Target, an ArsR family transcriptional regulator from Archaeoglobaceae: MREVIRMFVRDLDLIRFIEGNNGICISDVARRLKMPYSTAYVKVHRLEKAGLLDFEYVSGKKTIKLTETAIELIQALEMIEREKKELKH

Starting nanobody, numbered sequentially along the chain: QVQLQESGGGLVQAGESLRLSCAASGGTSSIDIMGWFRQAPGKEREFVASILVRNGDSYAMDFVKGRFTISRDNSKNTLYLQMNSLKPEDTAVYYCAADDLDVEGDDNEPFAYWGQGTQVTVSS

The two are predicted to dock like this:
Amino acid sequence: MREVIRMFVRDLDLIRFIEGNNGICISDVARRLKMPYSTAYVKVHRLEKAGLLDFEYVSGKKTIKLTETAIELIQALEMIEREKKELKH
Amino acid sequence: QVQLQESGGGLVQAGESLRLSCAASGGTSSIDIMGWFRQAPGKEREFVASILVRNGDSYAMDFVKGRFTISRDNSKNTLYLQMNSLKPEDTAVYYCAADDLDVEGDDNEPFAYWGQGTQVTVSS
């Protein structure tokens, strides 16, 4: 399994949180997911190094956004989940 | 195995400065991020500042922003913390920490490698 896919699966809850929340920063991640700032900081930078997140400055704030790779992986996962659900019906 | 050694702690008066150093040795080529934590007596260890090895991007928590500056010498694998305008509430054991962002970590221990700590005491 590629390193990117492994990181995606490991931190899927964080990735889905970022997908649902535009314009957030690392302190928002820490506060809303109830984790220490150092934990949020390391997790976010790990995903950035893996190519699943990028940073963007908006109004002087360093904000987090998903990369195209992360969006494509989310879409692939959602398609698989829909197909499995339909087959079980 | 990565080893981290802090130095530069001591006793100073409020308003004075100290510079902490952290020498990294061992398998250091995989280190992506370094940082400083501190722990005052009876308190939880708290994050102070960090720096990315790749590009030198740094961050410091608001409670030290403008007073503490983190930096790194890539050629010597040495991390620094310049602490200015010290206050009695800065009294703590200061720890150097490092991590390899390519390795899955423990959510409860976000940095994989830790030094033994150096005491900083700020008298009023």

The site is mostly helical. Target Y37, S38, Y41, V42 and H45 offer a surface for packing, bordered by charged target residues such as R10, R46, E48 and K49. All structures and binding effects here are computed, not measured. Each design adds mutations to the parent, the best nanobody so far. Residues are the nanobody's unless marked as the target's.

## Design 1

Would I33->T/V103->I/D106->G engage the target better than the parent?

Result: No, the parent is predicted to bind better. Its I33 in CDR1 packs against target Y41, while V103 and D106 in CDR3 only graze target R46 and R10. Smaller, polar threonine may cover the ring poorly, but the variant has no reliable pose to show this.

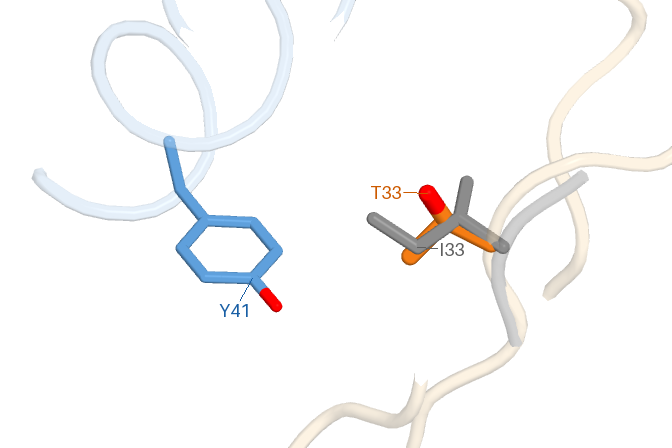
I33->T overlaid on the parent's pose near target Y41, with the old side chain gray, the new orange and the target blue. Throughout, dashed lines are the polar contacts of just the one model drawn; the discussion ignores those that don't recur across predictions.

## Design 2

Does T28->I/A112->D reduce binding?

Result: No, predicted binding increases, and this becomes the parent. Neither position 28 in CDR1 nor 112 in CDR3 steadily touches the target before or after, so contacts do not explain the gain.

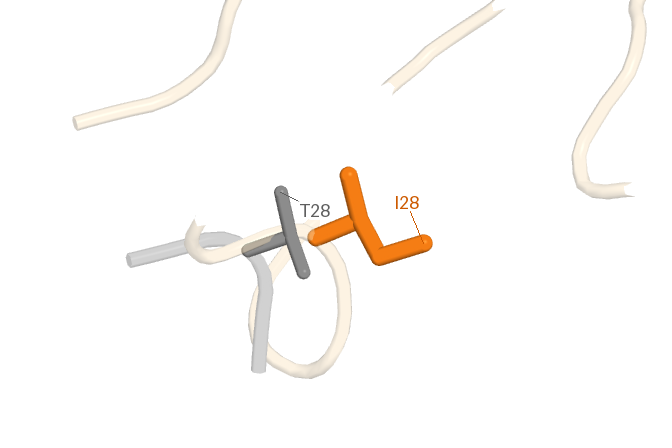
T28->I, with no target residue near enough to draw.

## Design 3

If the parent acquires D32->Q/E104->Y, which way does binding move?

Result: Sharply downward, by prediction. D32 forms a salt bridge with target K49, and E104 with target R6 and R10. Two neutral replacements give up that charge pairing, which may be why no dependable pose emerges.

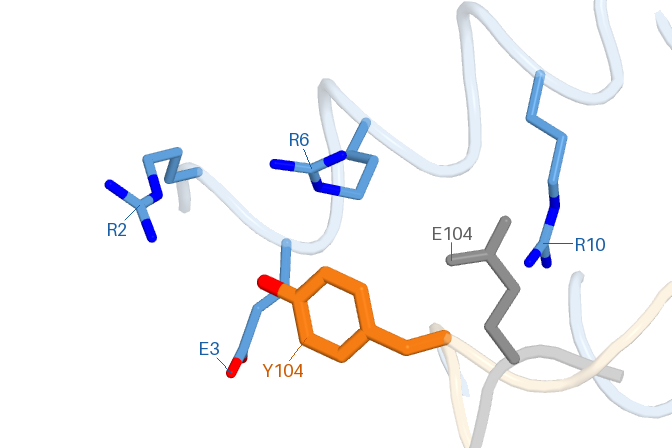
E104->Y beside target R2, E3, R6 and R10.

## Design 4

Would D32->F/L101->D/G105->Q be preferred over the parent?

Result: No, it is expected to bind far worse, and its placement is uncertain. L101 in CDR3 lies against target H45, R46 and K49, where aspartate would offer little nonpolar surface. D32 also gives up its charge, and glutamine may constrain the backbone where G105 hydrogen-bonds to target R10.

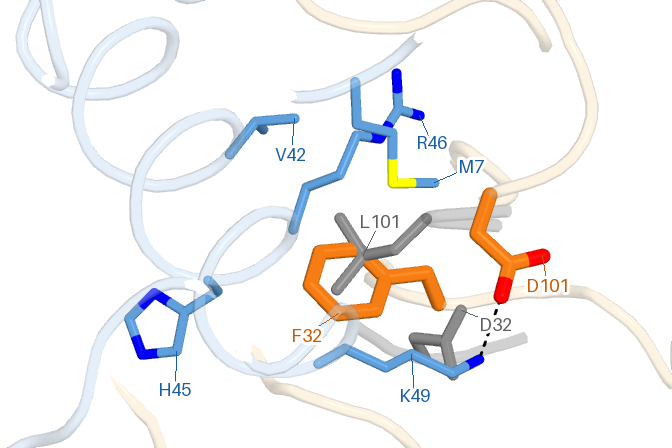
L101->D and D32->F near target H45, R46 and K49.

## Design 5

Does L52->I/L101->M weaken binding?

Result: Yes, greatly, in the prediction. L52 in CDR2 and L101 both rest on target H45. The replacements stay hydrophobic, yet no convincing pose forms, suggesting that shape matters at one or both positions.

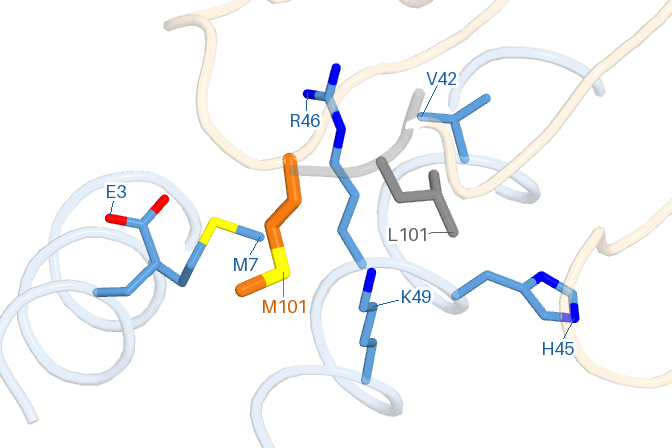
L101->M near target H45, R46 and K49.

## Design 6

With I33->T/L101->F/F111->Y, where would binding go?

Result: Far down, most likely, with no trustworthy model of the complex. The mutations alter packing on target Y41, target H45 and, through F111 in CDR3, target V42. Added hydroxyls at 33 and 111 may suit nonpolar contacts badly, but no single mutation can be blamed.

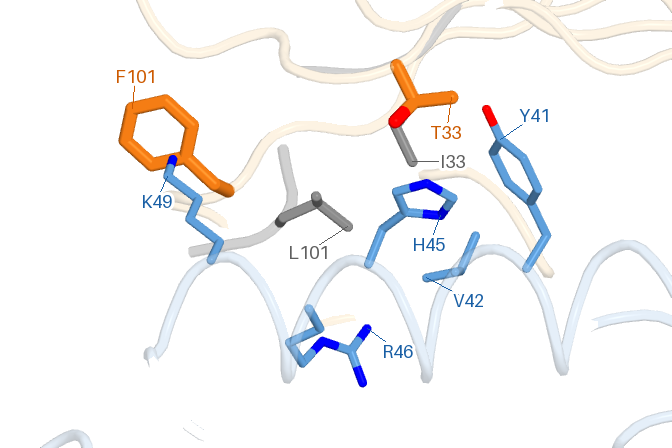
L101->F and I33->T overlaid on the parent's pose near target Y41, V42 and H45.

## Design 7

Would L52->S/D57->P/D102->N outperform the parent?

Result: No, computed binding is much weaker, and the pose is unresolved. Serine shortens the side chain meeting target H45. The other mutations remove salt bridges from D57 in CDR2 to target K62 and from D102 in CDR3 to target K49.

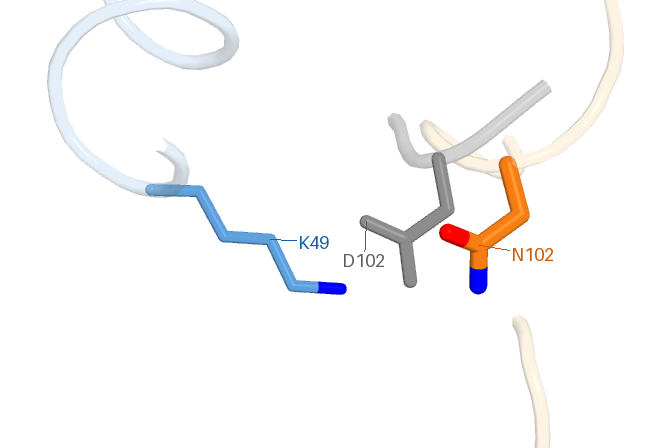
D102->N overlaid on the parent's pose beside target K49.

## Design 8

Does I33->K/L52->Y/D102->E reduce binding?

Result: Yes, a large drop is predicted, without a reliable pose. Glutamate keeps the charge facing target K49, but lysine brings a charge to the packing on target Y41, and tyrosine may crowd target H45.

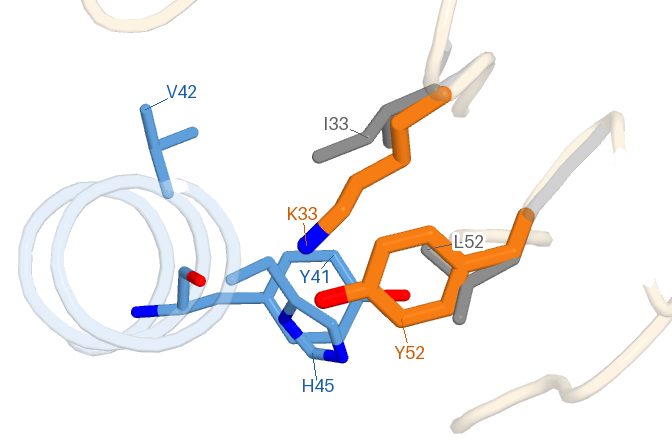
I33->K and L52->Y overlaid on the parent's pose near target Y41, V42 and H45.

## Design 9

Which way would L52->A/R54->H/D107->E move binding?

Result: Steeply downward in the model, which cannot place the variant firmly. Alanine offers target H45 little surface, and mostly neutral histidine is a poor substitute in the salt bridge from R54 in CDR2 to target E48. Longer glutamate may also upset the bonds from D107 in CDR3 to target R10, K43 and T39.

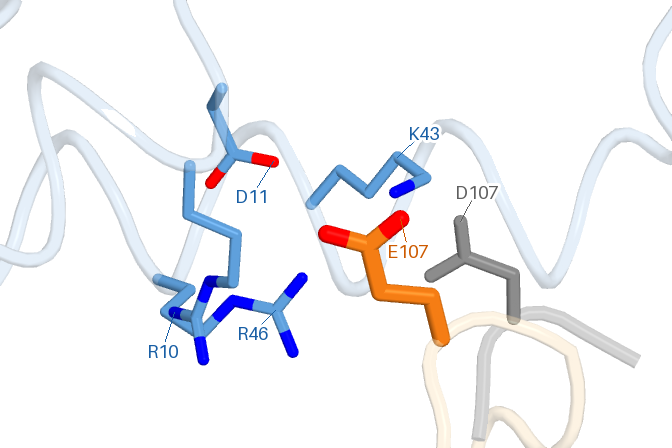
D107->E near target R10, D11, K43 and R46.

## Design 10

Would R54->N/L101->V/F111->Y be favored over the parent?

Result: No, the parent is expected to bind far better. Asparagine cannot form a salt bridge with target E48, valine has less reach toward target H45, and tyrosine adds polarity near target V42. With no settled pose, these remain possible causes.

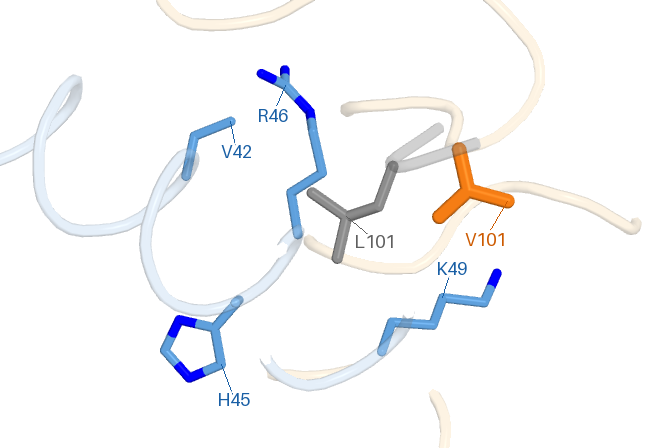
L101->V overlaid on the parent's pose near target H45, R46 and K49.

## Design 11

Does I33->K/L101->Q weaken binding?

Result: Yes, predicted binding falls heavily, and no clear pose remains. Hydrophobic side chains on target Y41 and H45 both become polar, which probably makes burying them costly.

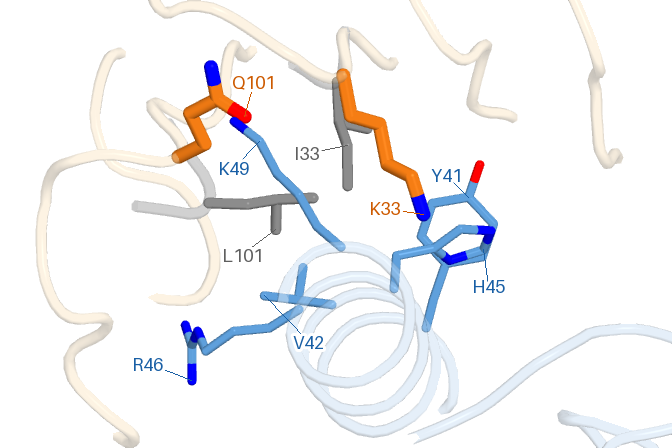
L101->Q and I33->K overlaid on the parent's pose near target Y41, H45 and R46.

## Design 12

If the parent gains S50->W/D102->E, where does binding go?

Result: Far downward, most likely. S50 in CDR2 sits against target Y41 and hydrogen-bonds to it. Tryptophan probably does not fit there, though the pose is uncertain and the longer acid facing target K49 may contribute.

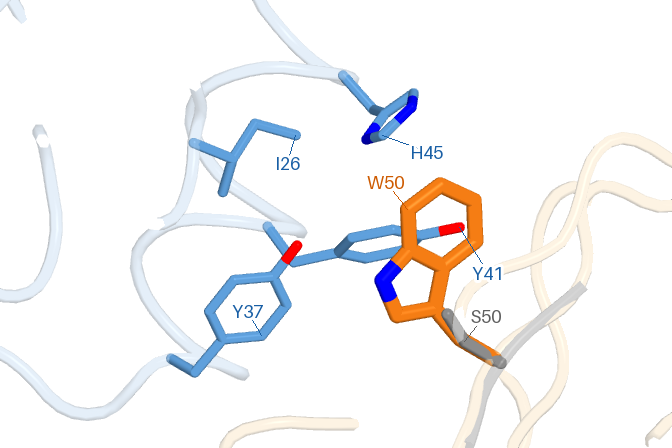
S50->W overlaid on the parent's pose near target I26, Y37, Y41 and H45.

## Design 13

Would V53->T/R54->K/V103->I be preferred over the parent?

Result: Yes, it is predicted to bind better and becomes the parent. Lysine keeps the salt bridge to target E48, preserving a charge that histidine and asparagine did not. Position 53 still makes no steady contact and 103 still only brushes target R46, so the source of the gain is unclear.

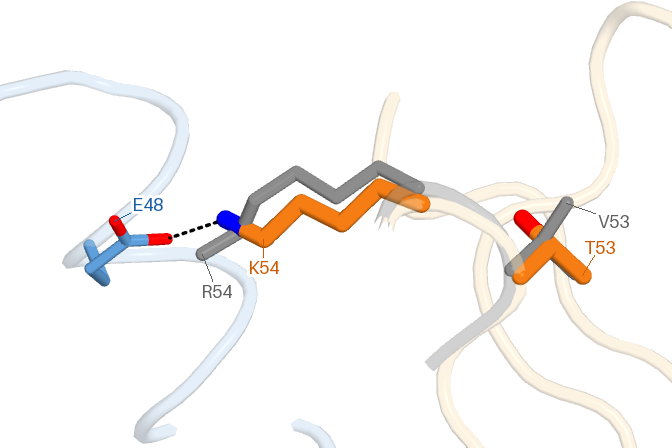
R54->K and V53->T with target E48.

## Design 14

Does Y59->H/L101->Y/P110->G reduce binding?

Result: No, modelled binding increases, and all three carry forward. In CDR2, H59 keeps the packing on target Y37, hydrogen-bonds to it and reaches target Y41. Y101 leaves target V42 and H45 for target M7, stays on target R46 and K49, and gains a backbone hydrogen bond with target R10. G110 trades proline's packing on target S38, T39 and V42 for a backbone bond with target T39.

D99 now touches target V42 and pairs with target R46, while D32 and D57 lose their salt bridges and D102 nears the like-charged target E3. CDR3 seems to resettle, so the credit cannot be divided.

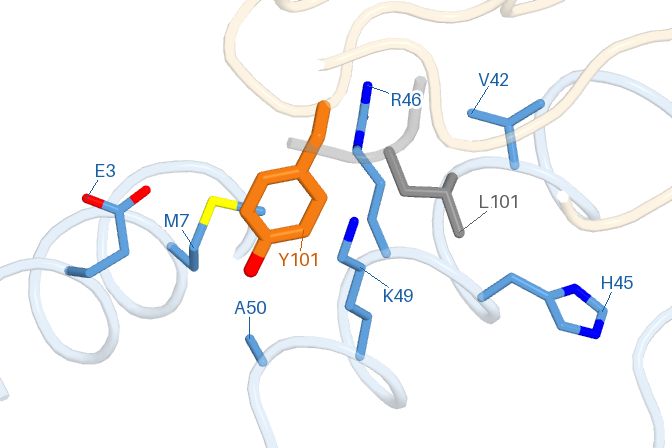
L101->Y near target M7, H45, R46 and K49.

## Design 15

With H59->Y/D99->V/Y101->L, which way does binding move?

Result: Upward, by prediction, giving a new parent. Y59 packs on target Y37 without the hydrogen bond, and L101 returns to target H45, adding a backbone bond with target R46. V99 gives up the salt bridge but offers target V42 a nonpolar partner, plausibly a better match. D32 also regains target K49, and D102 moves away from target E3.

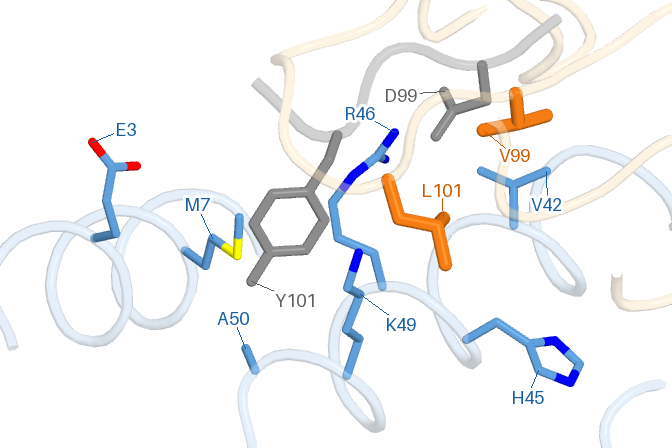
Y101->L and D99->V near target V42, H45, R46 and K49.

## Design 16

Would S50->T/F111->T engage the target better than the parent?

Result: No, it is expected to bind far worse and lacks a credible pose. Threonine keeps a hydroxyl at 50, but its methyl may crowd target Y41. At 111 it removes the ring covering target S38 and V42.

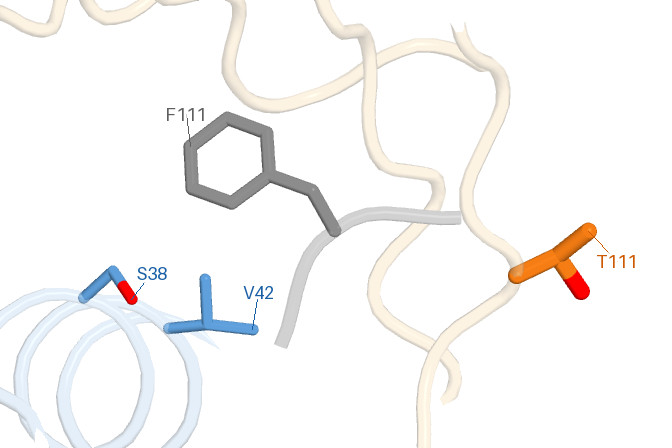
F111->T overlaid on the parent's pose near target S38 and V42.

## Design 17

Does I103->Y/E109->S reduce binding?

Result: No, predicted binding holds about level, and the parent stays. These CDR3 positions keep their backbone hydrogen bonds, 103 with target R46 and 109 with target S38, and S109 adds one with target T39. Bonding through the backbone may explain the tolerance for different side chains.

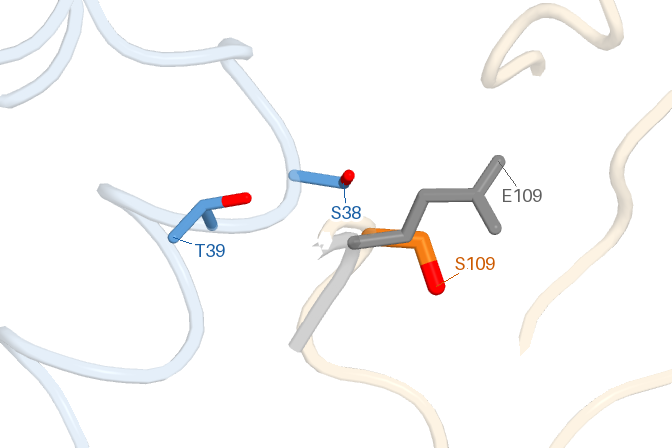
E109->S beside target S38 and T39.

## Design 18

Where would I33->L/L52->E take binding?

Result: Downward, most likely. L33 keeps target Y41 and H45 and adds target V42. E52 still packs on target H45, hydrogen-bonds to it and forms a salt bridge with target K62, as D57 now does too. The added contacts do not explain the loss, though partly burying a carboxylate may cost more than they return.

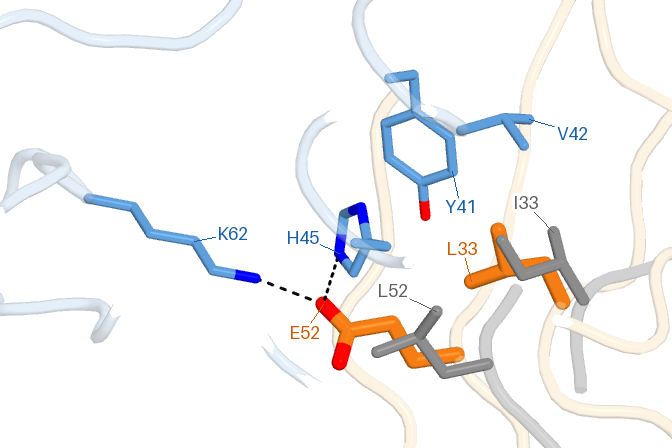
I33->L and L52->E near target Y41, V42, H45 and K62.

## Design 19

Would D57->E/L101->F be preferred over the parent?

Result: Yes, it is predicted to bind better, and both are kept. Longer E57 reaches target K62 for a salt bridge that D57 lacks in the parent. F101 lays a ring against target H45, R46 and K49, and its backbone bond shifts from target R46 to target R10. The gain comes despite D102 losing target K49 and approaching target E3. Phenylalanine also appears in design 6, so that loss may reflect its companions or the earlier parent.

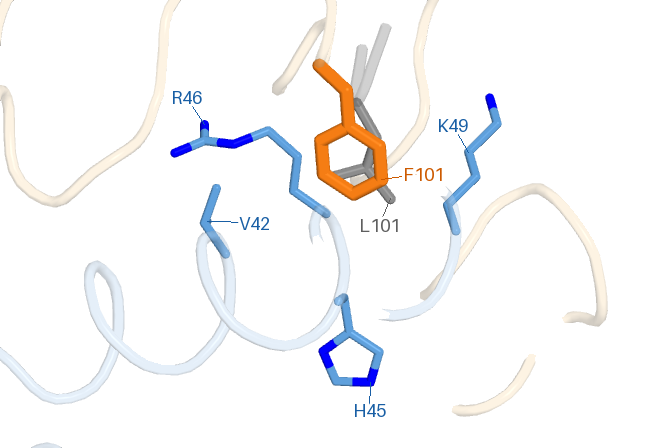
L101->F near target V42, H45, R46 and K49.

## What the target wants

Design 19 is the best overall, with a confidently modelled interface and predicted binding far above that of the start: QVQLQESGGGLVQAGESLRLSCAASGGISSIDIMGWFRQAPGKEREFVASILTKNGESYAMDFVKGRFTISRDNSKNTLYLQMNSLKPEDTAVYYCAAVDFDIEGDDNEGFDYWGQGTQVTVSS

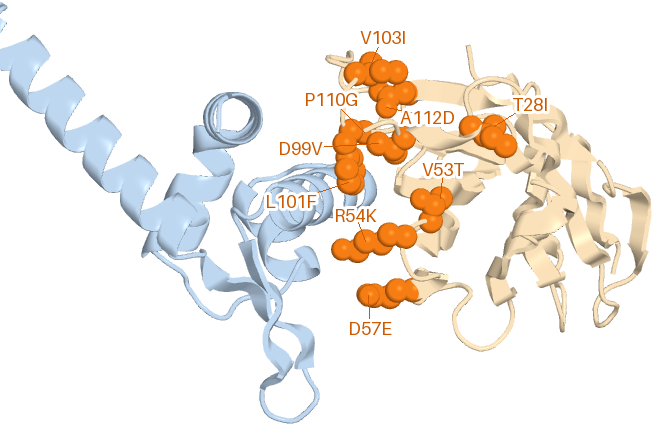
The final complex, target pale blue and nanobody pale orange, with side chains that differ from the start as orange spheres.

The predictions favor a largely hydrophobic center. F37, F47, Y59 and M61 cover target Y37 and S38, while I33, L52, V99 and F111 cover target Y41, V42 and H45. Small S50 hydrogen-bonds to target Y41. Position 101 suits leucine or an aromatic ring lying along target R46 and K49.

Around this center, they favor complementary charges: a positive side chain at 54 for target E48, and acids at 32 and 57 for target K49 and K62. CDR3 adds hydrogen bonds to target R10, S38 and T39, mostly involving the backbone, and side chains at 103 and 109 appear freer to vary.

The predictions discourage replacing I33, S50, L52 or F111, removing the charge at 54, and putting small or strongly polar aliphatic side chains at 101. Every design that does so fares worse, although each carries several mutations, so these cautions rest on recurring patterns rather than isolated effects.